# Minibinder design against a STAS/SEC14 domain-containing protein

The target was a bacterial STAS/SEC14 domain-containing protein, or possibly one domain of it. Its site was a mostly helical, largely nonpolar surface that included a tryptophan and an arginine.

Target sequence: MGETPRIGAPPAGVGLQFDVSLWPLSLMTMPPVLTAADIEYMQECYELVFAAPVRHALIVDTTTLDGVPDATKRRQMKAFEDSRRLVIREKNIGSAIIIQSAVVRGAYTALRWISPQPAPNRAFPNLREAAAWCVQGIEEDGQIVPIAAYRLAGLGERSTTG

Starting minibinder, 86 residues: HPLTEEEREAERQIAKVKAILLRVLYSLLDNPEGDEELDREIEADIEEAKAILRGLTLESVKALVARGWSVIKFIEGLLEGFRRRR

All structures and binding effects described here were computed, and none was measured. Each round made changes to the binder and compared the result with the working design, the best one up to that point.

## Round 1

Serine went in place of Lys18 in helix 1. The lysine had rested against target Trp113 and Ile114 and hydrogen-bonded to the Trp113 backbone. Against the target, the variant was predicted to perform far worse than the working design, and it was dropped. It could not be placed reliably, perhaps because serine was too short to reach either residue.

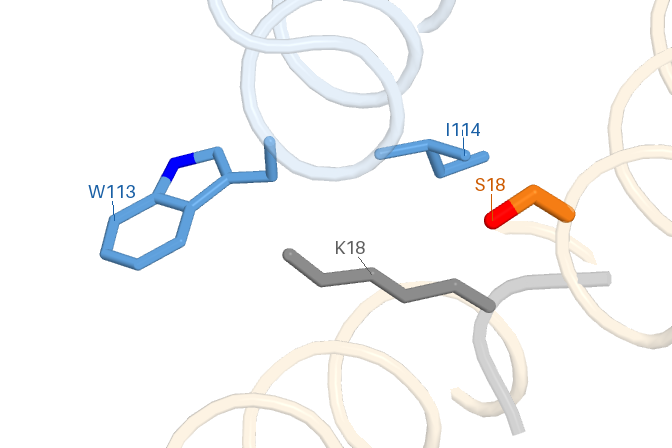
Serine (orange) in place of binder Lys18 (gray), with target Trp113 and Ile114 in blue. Only one of the repeated predictions is pictured each time, with dashes for its possible hydrogen bonds; the text follows the consensus of the predictions, so the two can differ.

## Round 2

Isoleucine went in place of Leu22, a helix 1 residue lying against target Ile114. The change was expected to weaken the complex and was not kept. Ile22 met target Leu111 instead, and binder Lys18 lost its hydrogen bond. Branching closer to the backbone may have shifted how the helix sat.

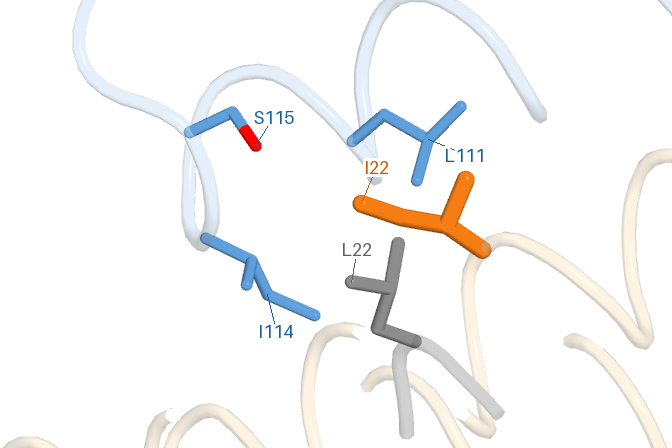
Isoleucine in place of Leu22, with target Leu111, Ile114 and Ser115.

## Round 3

This round put asparagine in place of Asp35, a loop residue without lasting target contact, and glutamine in place of Arg67, which leaned on target Trp113 from helix 3. The computed verdict was that the pair made little difference, so the working design stood. Asn35 also found no steady partner. Gln67 kept the Trp113 contact and added a hydrogen bond to it, without evident benefit.

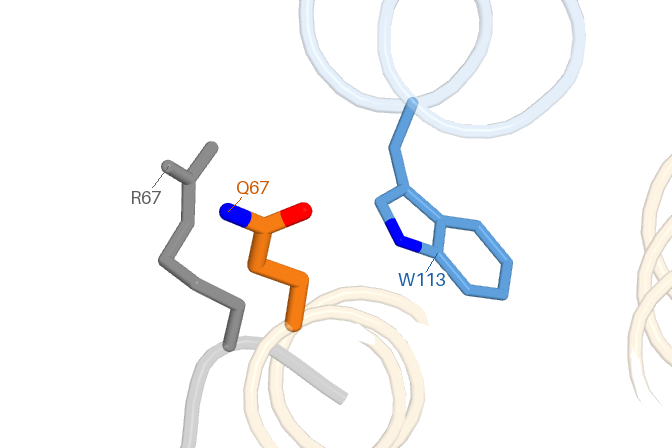
Glutamine in place of Arg67, with target Trp113.

## Round 4

Helix 1 received histidine in place of Leu25, which had touched target Leu111, and leucine in place of Asp30, which had formed a salt bridge with target Arg74. The variant's predicted performance fell far below the working design's, and both changes were discarded. No dependable binding arrangement emerged. A polar ring in a nonpolar contact, the missing charge pair, or both could have been responsible.

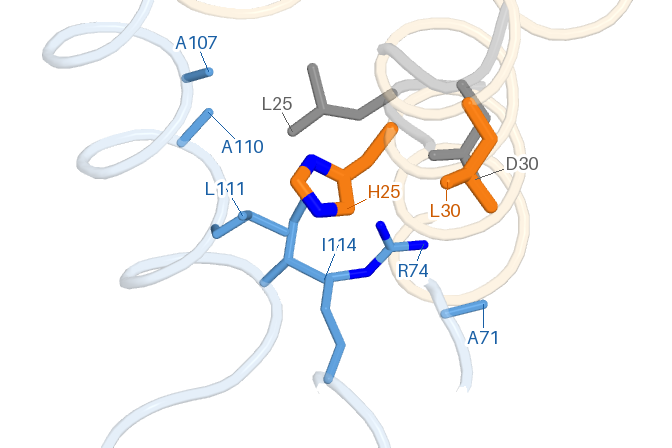
Histidine in place of Leu25 and leucine in place of Asp30, overlaid on the working design's pose near target Arg74, Ala107, Ala110 and Leu111.

## Round 5

Glycine went in place of Leu3, a loop residue with no stable target contact, and aspartate in place of Tyr26, which met target Leu111 from helix 1. Together they were expected to weaken the complex greatly, and neither was kept. The binder's position became uncertain. A charge beside that leucine seemed the likelier cause, though the changes were not tested separately.

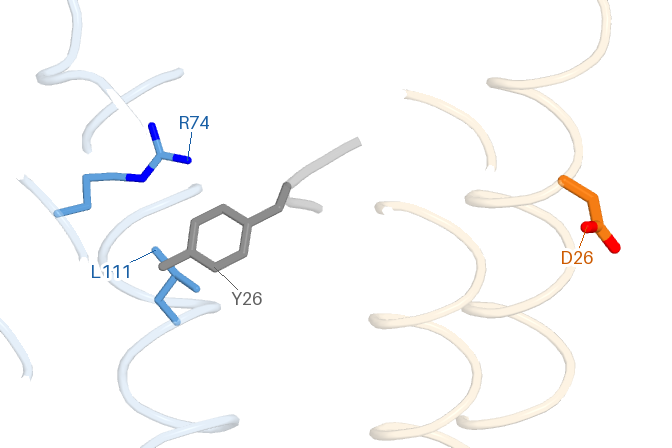
Aspartate in place of Tyr26, overlaid on the working design's pose with target Arg74 and Leu111.

## Round 6

Leucine went in place of Tyr26 and lysine in place of Arg67, positions that had contacted target Leu111 and Trp113, respectively. Computation judged the pair inconsequential, and it was not adopted. Leu26 only grazed target Arg74, while Lys67 stayed against Trp113. The aromatic ring at position 26 thus appeared dispensable, at least in this combination.

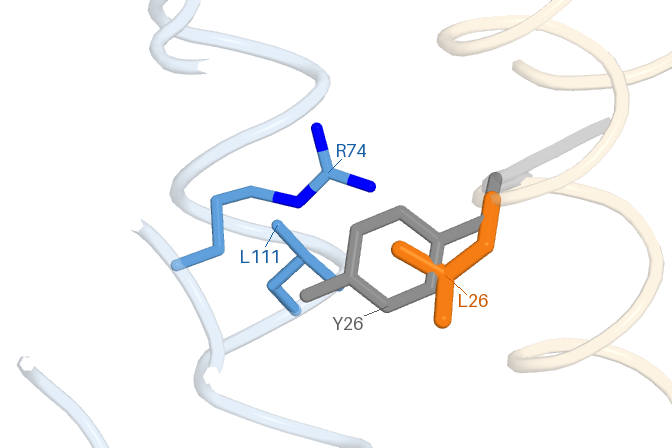
Leucine in place of Tyr26, with target Arg74 and Leu111.

## Round 7

Leucine went in place of Lys18, the partner of target Trp113 and Ile114, and valine in place of binder Phe74, which covered target Gly106 and Ala107 from helix 3. In the model, the variant performed worse than the working design and was set aside. Its placement was unreliable. Valine may have left a gap over those two small residues, or leucine may have lacked lysine's reach.

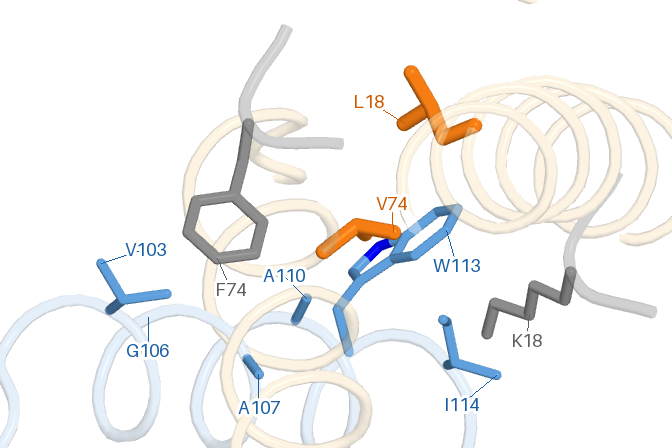
Valine in place of Phe74 and leucine in place of Lys18, overlaid on the working design's pose near target Gly106, Ala107, Trp113 and Ile114.

## Round 8

Tryptophan went in place of Asp30, the salt-bridge partner of target Arg74. A much weaker complex was predicted, and the change was rejected. No trustworthy bound structure resulted, plausibly because tryptophan both removed the negative charge and added considerable bulk.

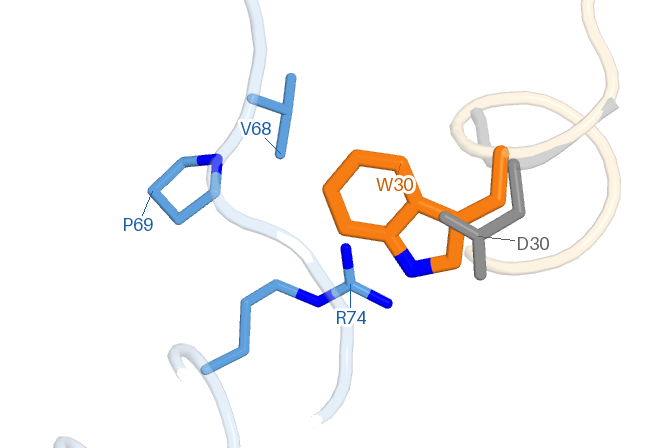
Tryptophan in place of Asp30, overlaid on the working design's pose with target Val68, Pro69 and Arg74.

## Round 9

This round combined arginine in place of Lys18, beside target Trp113 and Ile114, with alanine in place of Leu25, beside target Leu111. The computed verdict was strongly detrimental, so neither was retained. The new contacts could not be assigned with confidence. Arginine preserved the charge whereas alanine gave up nonpolar surface, which made position 25 the likelier culprit without excluding position 18.

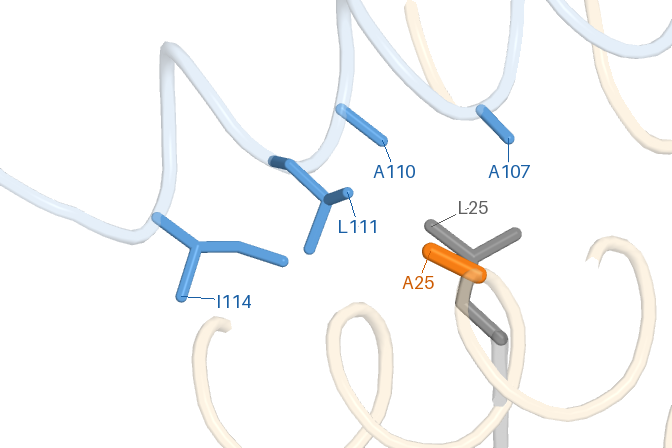
Alanine in place of Leu25, with target Ala107, Ala110, Leu111 and Ile114.

## Round 10

Lysine in place of Arg67, next to target Trp113, was now tried alone. The variant was predicted to perform on par with the working design, which kept its arginine. Lysine maintained the contact, suggesting that either long side chain could lie along the ring.

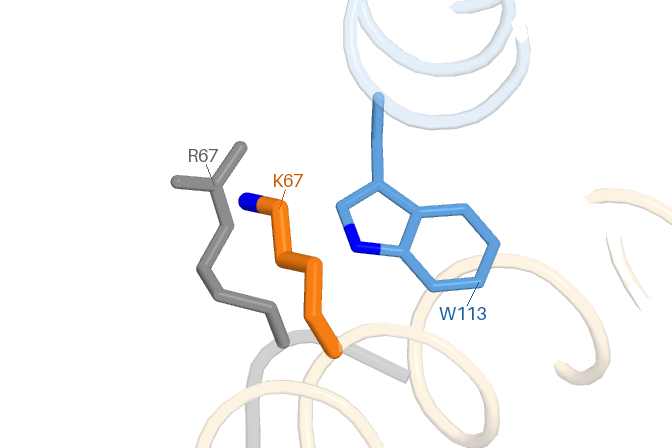
Lysine in place of Arg67, with target Trp113.

## Round 11

Alanine went in place of binder Gly68, a helix 3 residue that had only brushed target Trp113. The change was expected to strengthen the complex greatly, and this variant became the working design. Ala68 sat against Trp113, although binder Lys18 lost its hydrogen bond to that residue's backbone. The added methyl probably filled a small space by the ring, and may also have steadied the helix.

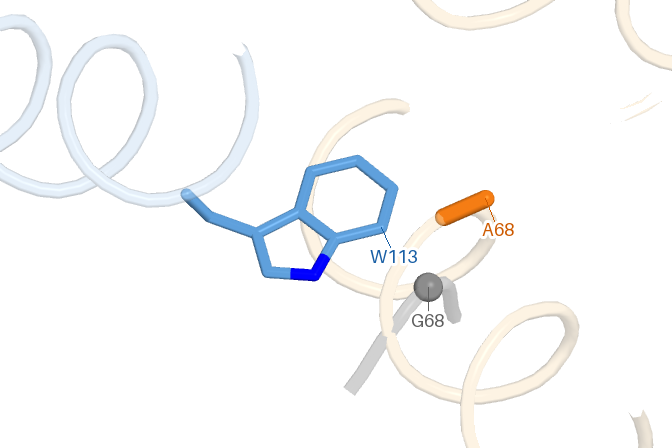
Alanine in place of Gly68, with target Trp113.

## Round 12

Phenylalanine went in place of Leu21, which had made slight contact with target Ile114 from helix 1. Computation rated the change detrimental, and it was dropped. Phe21 reached target Trp113 and Ile114, but binder Ala68 lost its contact with Trp113. The larger side chain seemed to have displaced a more valuable interaction.

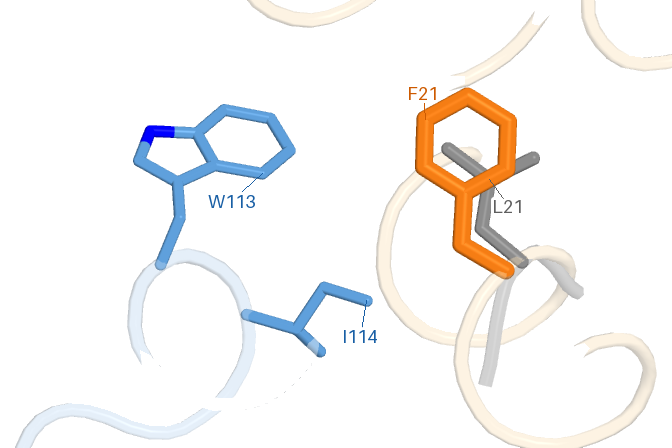
Phenylalanine in place of Leu21, with target Trp113 and Ile114.

## Round 13

Leucine went in place of Arg67, which still lay against target Trp113. Predicted performance was far worse than the working design's, so arginine stayed. The variant had no clear position on the target. Since glutamine and lysine had been tolerated, albeit before Ala68 was added, this spot appeared to suit a flexible side chain with a polar tip.

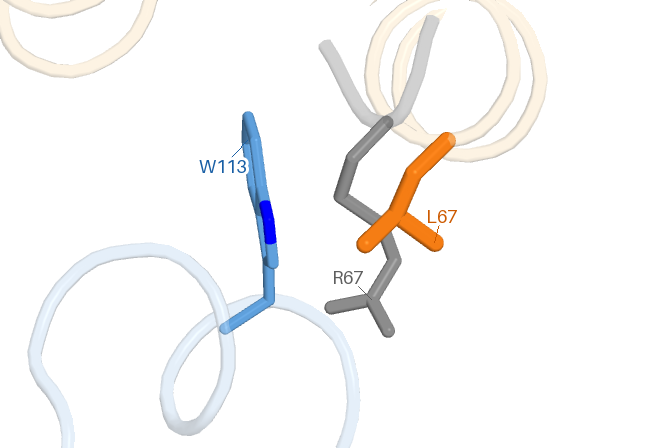
Leucine in place of Arg67, with target Trp113.

## Round 14

Valine went in place of Asp30, which in the current working design only skimmed target Val68 and Arg74. The complex was expected to weaken, and the change was not kept. Val30 made marginal contact with Arg74. Elsewhere, binder Leu25 gained contact with target Ala110, while binder Leu78 parted from target Val103. Losing the negative charge near the arginine may have let the binder shift.

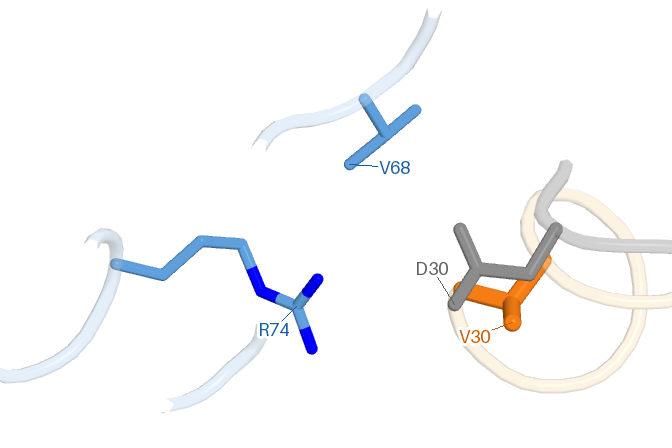
Valine in place of Asp30, with target Val68 and Arg74.

## Round 15

Helix 3 received aspartate in place of Leu64, which had scarcely reached target Trp113, and valine in place of Leu78, which had rested on target Val103. The computed verdict was beneficial, and both changes entered the working design. Asp64 lay against Trp113 and hydrogen-bonded to it, while Val78 kept the Val103 contact. Binder Leu25 also reached target Ala110, and binder Leu29 reached target Val68 and Val104. The hydrogen bond or a closer seating of helix 1 could have explained the gain, but neither change could be credited alone.

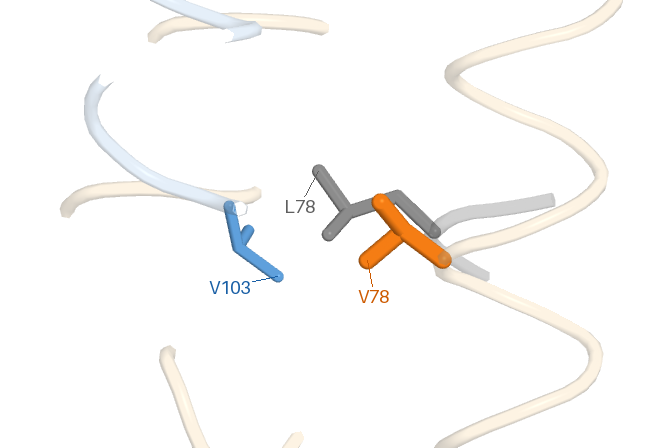
Valine in place of Leu78, with target Val103.

## The final design

The best design overall carried aspartate in place of Leu64, alanine in place of Gly68 and valine in place of Leu78. It was predicted to bind far better than the starting design, and its interface was modelled with confidence.

Final sequence: HPLTEEEREAERQIAKVKAILLRVLYSLLDNPEGDEELDREIEADIEEAKAILRGLTLESVKADVARAWSVIKFIEGVLEGFRRRR

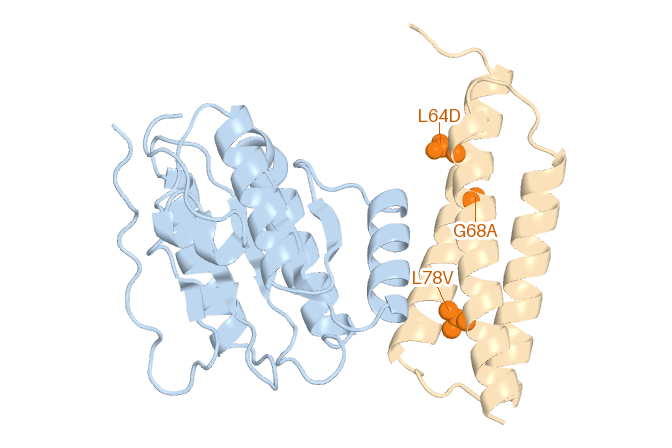
The final complex, with the target pale blue, the binder pale orange and side chains differing from the start as orange spheres.

## What this target wanted from a binder

The predictions favored a close fit around target Trp113, supplied by binder Lys18, Asp64, Arg67, Ala68 and Val71. Alanine at 68 gave the clearest single gain, position 67 suited a long side chain with a polar end, and aspartate at 64 helped when paired with valine at 78. Every variant lacking Lys18 fared worse, although its hydrogen bond was not essential.

They also favored nonpolar cover for the rest of the site. Binder Leu22, Leu25 and Leu29 together spanned target Ile114, Leu111, Ala110, Ala107, Val104 and Val68. Binder Phe74 lay over target Gly106 and Ala107 and shared target Val103 with binder Val78. Opposite target Arg74, they preferred Asp30, which formed a salt bridge in the final model.

The single changes to avoid, by these predictions, were serine at binder position 18, phenylalanine at 21, isoleucine at 22, nonpolar residues at 30 and leucine at 67. Paired changes cautioned less directly against a small or polar residue at 25, aspartate at 26 and valine at 74.